# Shaping a minibinder for cysteine dioxygenase

Target, cysteine dioxygenase from Rhodanobacteraceae: MDDLCNALRAVTDATDSRRALASRAEEARSSYRRWLVAEGDGYSAILIGWPPRYHTPVHDHDGLWGIELVLCGALHVDEFRLVTGNPEEVRSLDLKRDGAAIFDDAAYAHACSNPSTDAPALSLHVYGGPLLSYAVYPQTASLPPQRRSTATEPL

Starting minibinder, 63 residues: MTEEQRKIIDKALDGIREAKGDKKNPAKHLAARIAHHNEVERLGLSEEDKKEVREEAKKIIKS

Backbone model:
């Protein structure tokens, strides 16, 4: 997974790519955006745009491995392990450009946020298959997880 | 869009089709997608034409 992550960094690090990616990040200033990048045999990729201060709930990735690579701005990631279906906090990461969260465990979950008050962020997400749905884990442990479908826009 | 712009976009879409066929190389697929995005932004297309071209790329990816 580290070799793939390094290859993805190399592709996104070209000067022309940086300009295009910065422009894409600005499109997410006012709303959370998901763009379809690729669907291959055994993997899929999306680009996510993060408005300032946007945060997700705690969620899993339907048992898929994943790489979530920051391209512009910054993300804060709270990582969890699912123990008997309940998320237990493991650690927090502060990711800048080229920083990544990498996971290959079905018990992995996280919550992501853009900590900036004034700048959008952009990240590339590669998964070990089509991520068609995922579970969201409420902060109140008495509520059951809820299944959410994914949606993407054309890139 | 002009005929020259259409030809440039069609070449980039062919790049996506080609990269999609290489199931062992996610980075090649990403590179083709970024190249298509770069051409769309460089050509200065109208917002209507950008929307159409982005949908064309999505259809190839989903096919």

Binder helix 2 lies across target helices (L4, V11, A20, R24) and strands (L36 to E39, Y43, L124). Helix 3 meets the same L36 to E39 stretch and the target's tail, T152 to L155.

All complexes here are computer models, so structures and binding outcomes alike are predicted, not measured. Each candidate is built on and compared with the reference, the best design so far.

## 1. H29Q

Can glutamine stand in for histidine in binder helix 2?

Prediction: The modelled interaction gets weaker. H29 rests against target A38 and hydrogen-bonds to Y43. The candidate has no reliable pose, so the fate of those contacts is uncertain.

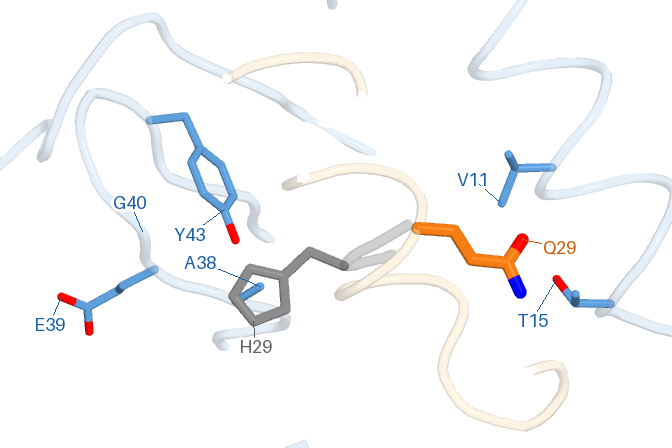
H29Q, with the old side chain gray, the new one orange, and target residues including A38 and Y43 blue. Throughout, dashed lines are the polar contacts of just the one model drawn; only those that persist from model to model count as bonds in the text.

## 2. H29W

What about a larger ring at the same position?

Prediction: H29W underperforms in silico. Tryptophan may be too bulky beside target A38 and Y43, but the binder's placement is too uncertain to tell.

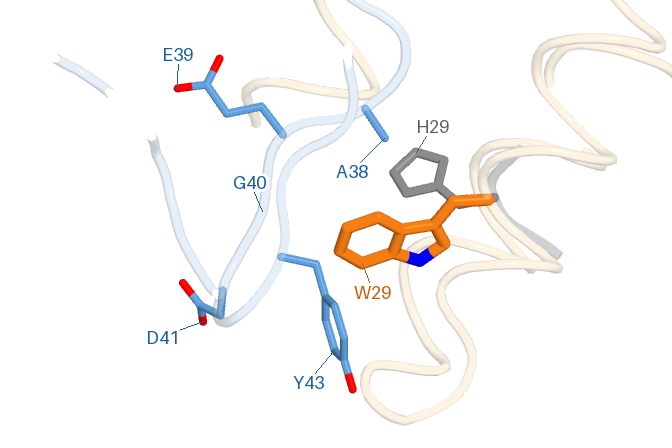
H29W with target A38, E39 and Y43.

## 3. K58Y

What happens when tyrosine replaces this helix 3 lysine?

Prediction: Predicted affinity rises sharply, and K58Y is carried forward. Like lysine, tyrosine touches target P154 and hydrogen-bonds to the T152 backbone. It adds packing against L36 and E153 and a bond to the T152 side chain, suggesting that the ring bridges strand and tail. Elsewhere, binder N38 gains a hydrogen bond to target S17, while binder R33 loses its bonds to the strand backbone.

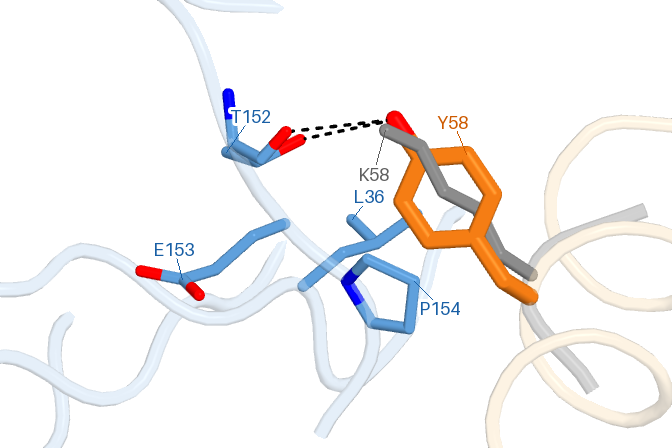
K58Y with target L36, T152, E153 and P154.

## 4. L30E

How does an acid fare in place of this helix 2 leucine?

Prediction: L30E is predicted to be severely damaging. Leucine nestles against target L8, V11 and L124. No dependable pose emerges with glutamate, probably because burying a charge in this hydrophobic patch is costly.

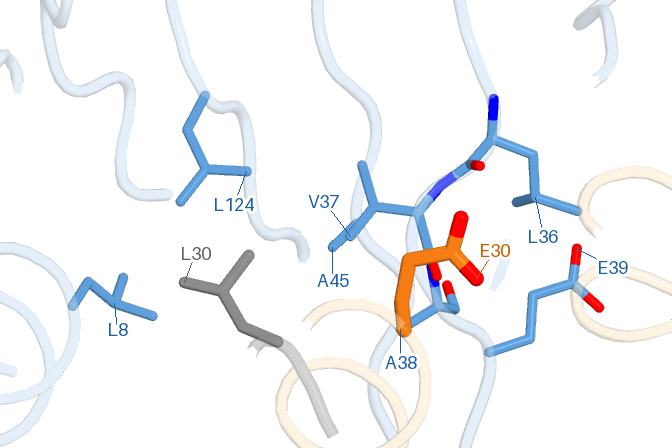
L30E laid onto the reference pose, with target L8, V37 and L124.

## 5. E41K

What does reversing a charge further along helix 2 do?

Prediction: Predicted affinity falls steeply. Lysine keeps glutamate's contact with target A20 and adds a hydrogen bond to S23, but binder K23 loses its backbone bond to target D41. A positive charge may be unwelcome near target R24.

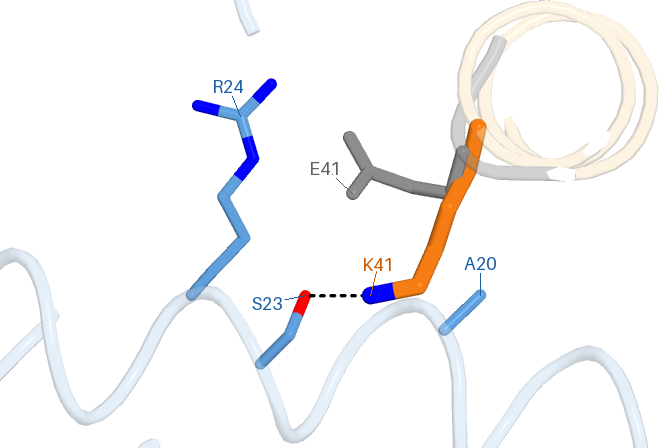
E41K with target A20, S23 and R24.

## 6. E41Y

Does an uncharged ring suit this position?

Prediction: The modelled interaction gets much weaker, and the candidate cannot be placed with confidence. Since tyrosine is neutral, losing the acid beside target A20 may matter in itself.

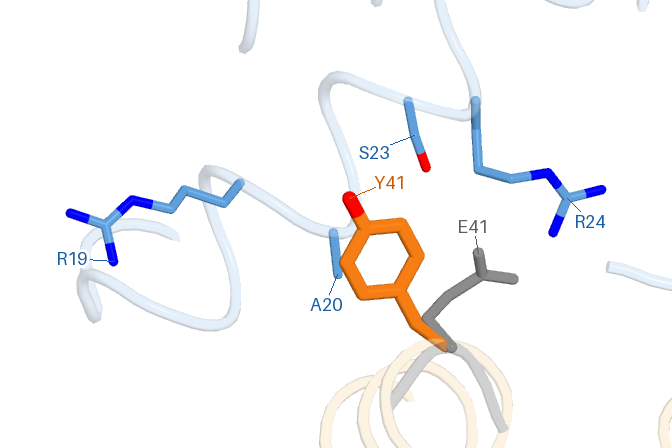
E41Y laid onto the reference pose, with target A20, S23 and R24.

## 7. E41R

How does arginine compare with the glutamate?

Prediction: E41R is predicted to weaken binding greatly, and its pose is unreliable. Together, the substitutions suggest a preference for an acid near target R24, although E41 forms no salt bridge in this reference.

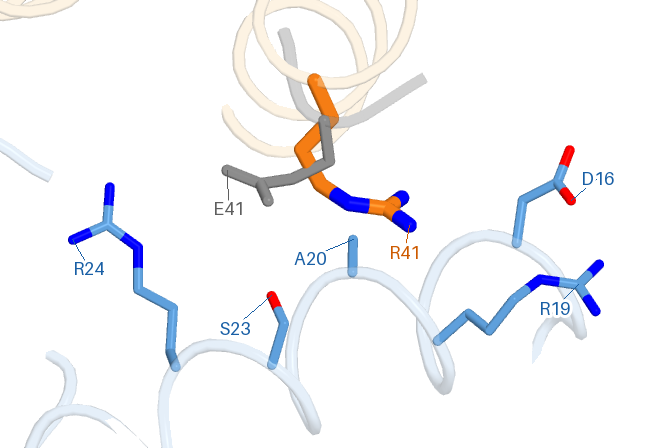
E41R with target R19, A20 and R24.

## 8. R33L

What if leucine replaces this helix 2 arginine?

Prediction: The candidate underperforms in silico. Leucine still touches target V37 and L155 but cannot make arginine's hydrogen bond to the L155 backbone, and binder H29 loses hold of target Y43. A polar side chain may suit this spot better.

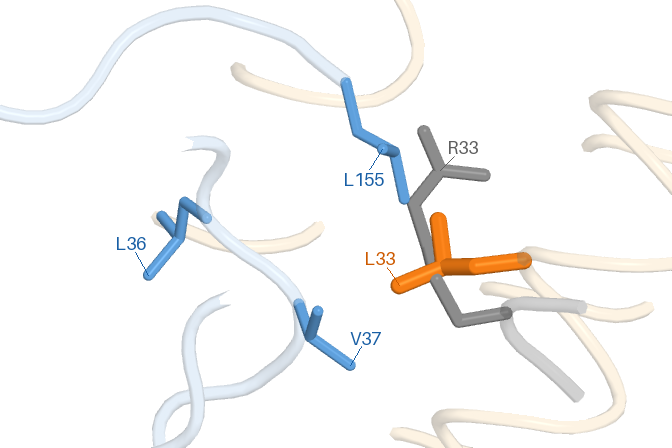
R33L with target L36, V37 and L155.

## 9. R54Q

What follows from neutralizing this helix 3 arginine?

Prediction: Predicted affinity falls. Glutamine keeps the contact with target L155 and removes a like charge near R24, while binder E41 leaves target A20. These contacts do not readily explain the result.

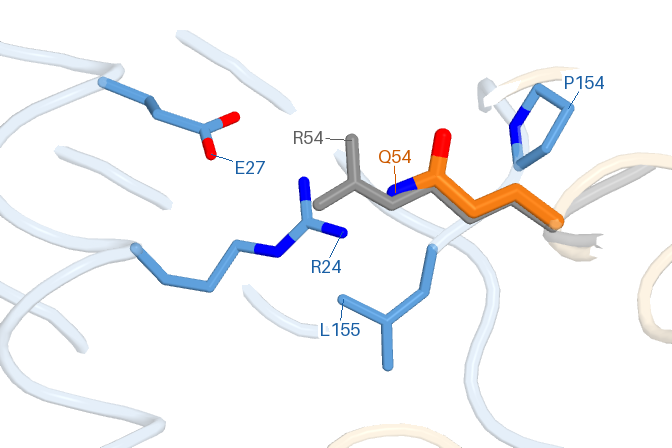
R54Q with target R24, E27 and L155.

## 10. L30I

Does swapping leucine for its isomer matter?

Prediction: L30I is predicted to be advantageous and joins K58Y in the reference. The side chain keeps target L8 and trades V11 and L124 for V37 and A45, so branching nearer the backbone may fit the strands better. Binder E41 also gains a salt bridge to target R24, although binder Y58 loses its bonds to target T152.

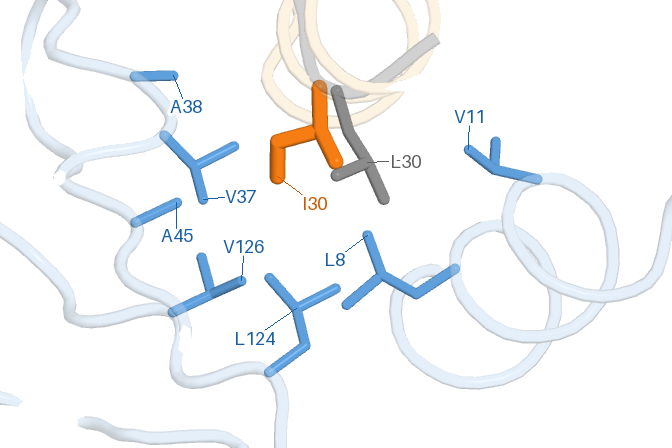
L30I with target L8, V11, V37, A45 and L124.

## 11. I61M

How does flexible methionine fare near the end of helix 3?

Prediction: I61M is predicted to be tolerated, with no clear gain, so isoleucine stays. Both touch target L36 and A38, with methionine exchanging E39 for V37. Either nonpolar shape seems able to cover this strand.

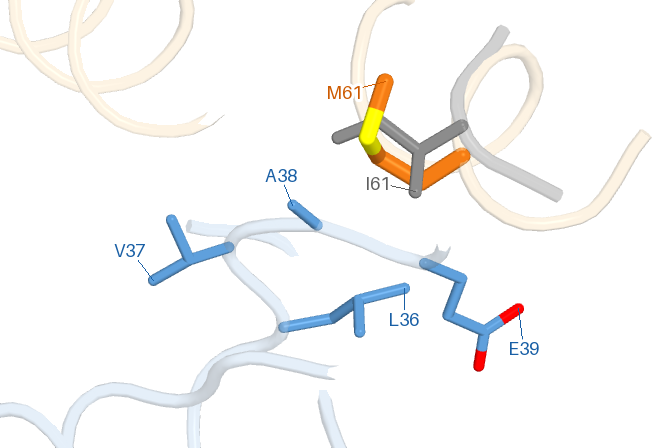
I61M with target L36, V37, A38 and E39.

## 12. R54L

Does a hydrophobic side chain suit binder position 54?

Prediction: R54L is predicted to weaken binding. In this reference, arginine forms a salt bridge with target E27 and touches P154 and L155. Leucine keeps only L155. Arginine's reach and charge may outweigh repulsion from target R24, which would also fit R54Q.

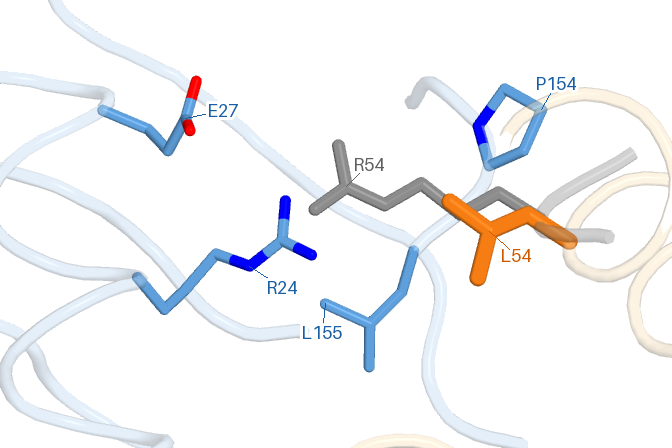
R54L with target R24, E27, P154 and L155.

## 13. N25F

What does phenylalanine do in the loop before helix 2?

Prediction: The modelled interaction gets weaker. Asparagine only grazes target Y43, and phenylalanine finds no lasting partner. Nearby, binder K23 loses its backbone bond to target D41, hinting at an effect on loop shape.

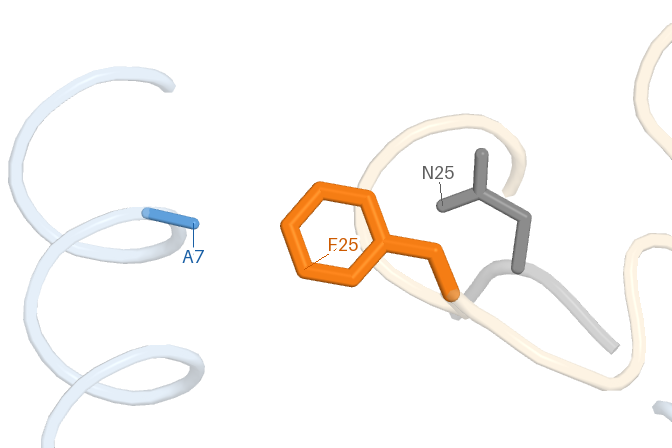
N25F with target A7.

## 14. R33S

What if binder R33 shrinks to serine?

Prediction: R33S outperforms the reference in silico and is kept. Serine gives up target L155, stays against V37 and adds a hydrogen bond to its backbone. Hydrogen bonds also return from binder K20 and Y58 to target E39 and T152, respectively. A small hydroxyl group may engage the strand as leucine cannot.

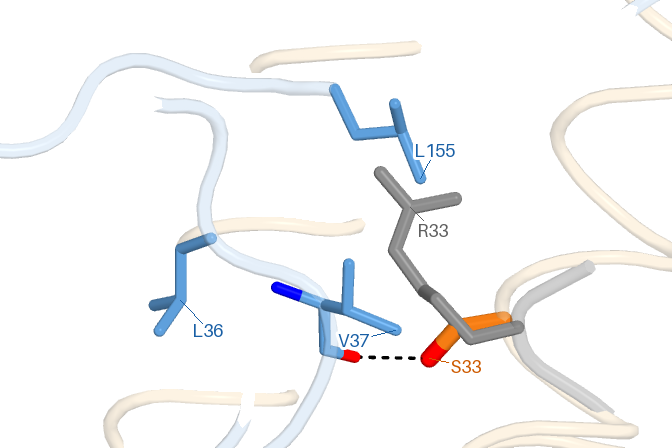
R33S with target L36, V37 and L155.

## 15. H29M

Can methionine take the place of binder H29?

Prediction: Predicted affinity is about unchanged, and histidine stays. Methionine lies against target A38 and Y43 without histidine's E39 contact or hydrogen bond to Y43. Given the glutamine and tryptophan results on the starting design, fit may matter more than that bond.

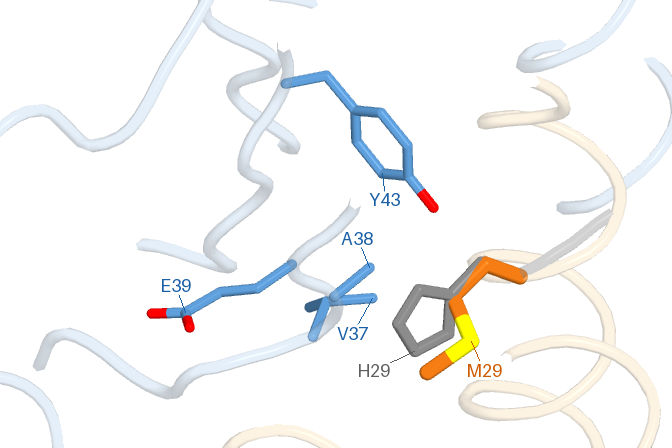
H29M with target A38, E39 and Y43.

## 16. N25Q

What does lengthening the loop asparagine by one carbon do?

Prediction: N25Q is predicted to be highly damaging. The binder adopts a different pose, and glutamine makes no consistent target contact. Asparagine's faint touch on target Y43 cannot explain this, but a role in shaping the loop would fit both substitutions.

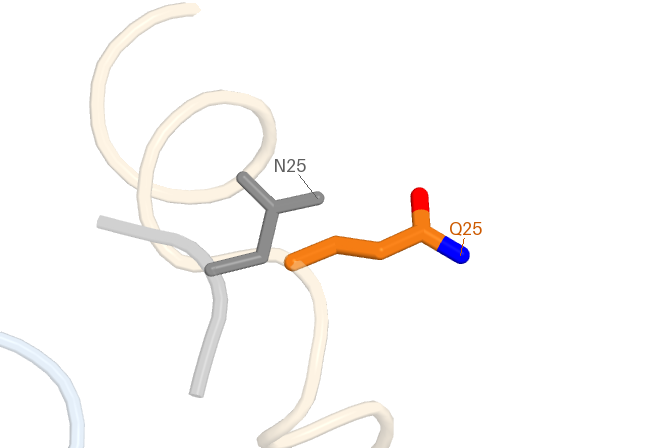
N25Q, with the old binder laid onto the new pose and no target residue close enough to draw.

## 17. K62F

How does phenylalanine compare with lysine at the end of helix 3?

Prediction: K62F underperforms in silico. Both side chains touch target L36, but only lysine forms a salt bridge with E39. Losing that pairing is the likely cost.

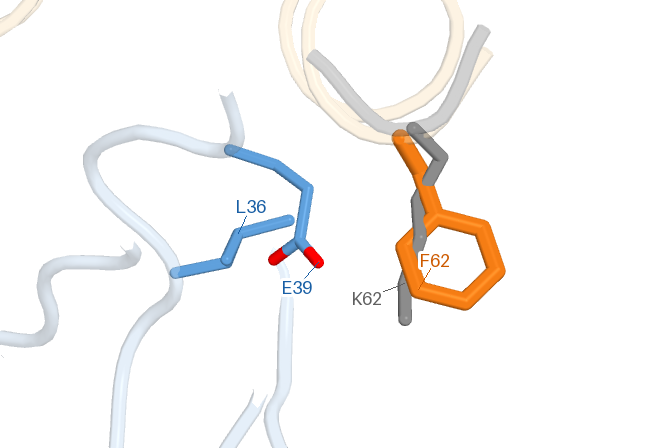
K62F with target L36 and E39.

## 18. Y58R

What happens when arginine replaces binder Y58?

Prediction: The modelled interaction holds about level, so tyrosine stays. Arginine loses target E153 but keeps L36, P154 and the hydrogen bond to T152. Reaching L36 and the T152 side chain, which the original lysine does not, may matter more than having a ring.

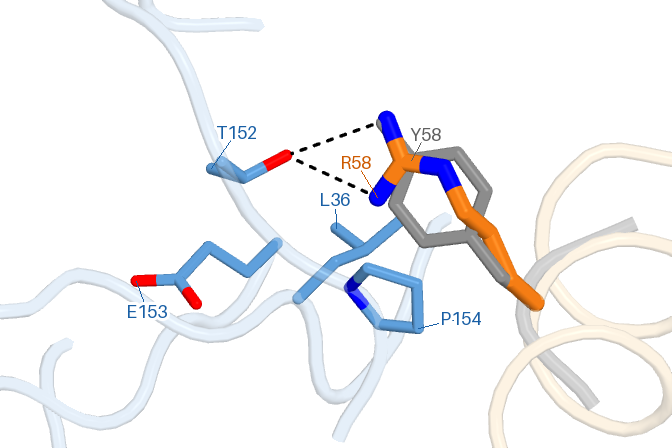
Y58R with target L36, T152, E153 and P154.

## The final design

The best design combines L30I, R33S and K58Y. It far outperforms the start in silico, and its interface is predicted with confidence.

Final sequence: MTEEQRKIIDKALDGIREAKGDKKNPAKHIAASIAHHNEVERLGLSEEDKKEVREEAYKIIKS

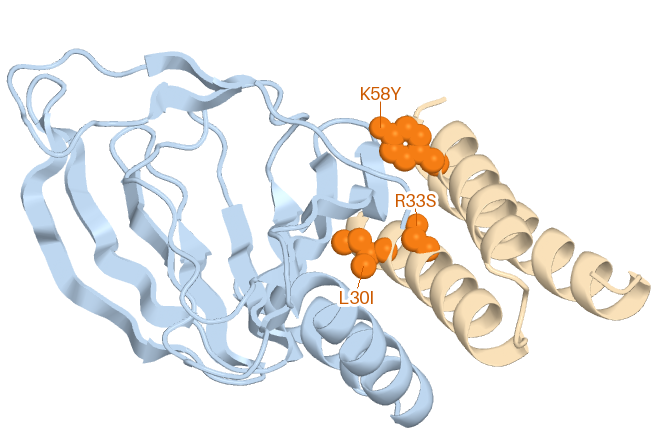
The final complex, with the target pale blue, the binder pale orange and side chains that differ from the start as orange spheres.

## What this target wants

On binder helix 2, the predictions favor isoleucine at 30 against target V37 and A45, and serine at 33 bonding to the V37 backbone. They favor histidine or methionine at 29 against target A38 and Y43, and glutamate at 41 near target A20 and R24.

On helix 3, they favor tyrosine or arginine at 58 to span target L36 and the tail, and isoleucine or methionine at 61 to cover the strand. Arginine is preferred at 54, near target E27 and L155, and lysine at 62, paired with target E39.

In the binder, the predictions argue against an acid at 30, glutamine or tryptophan at 29, leucine at 33, and giving up the charges at 41, 54 or 62. They also favor keeping N25, despite how little it touches the target.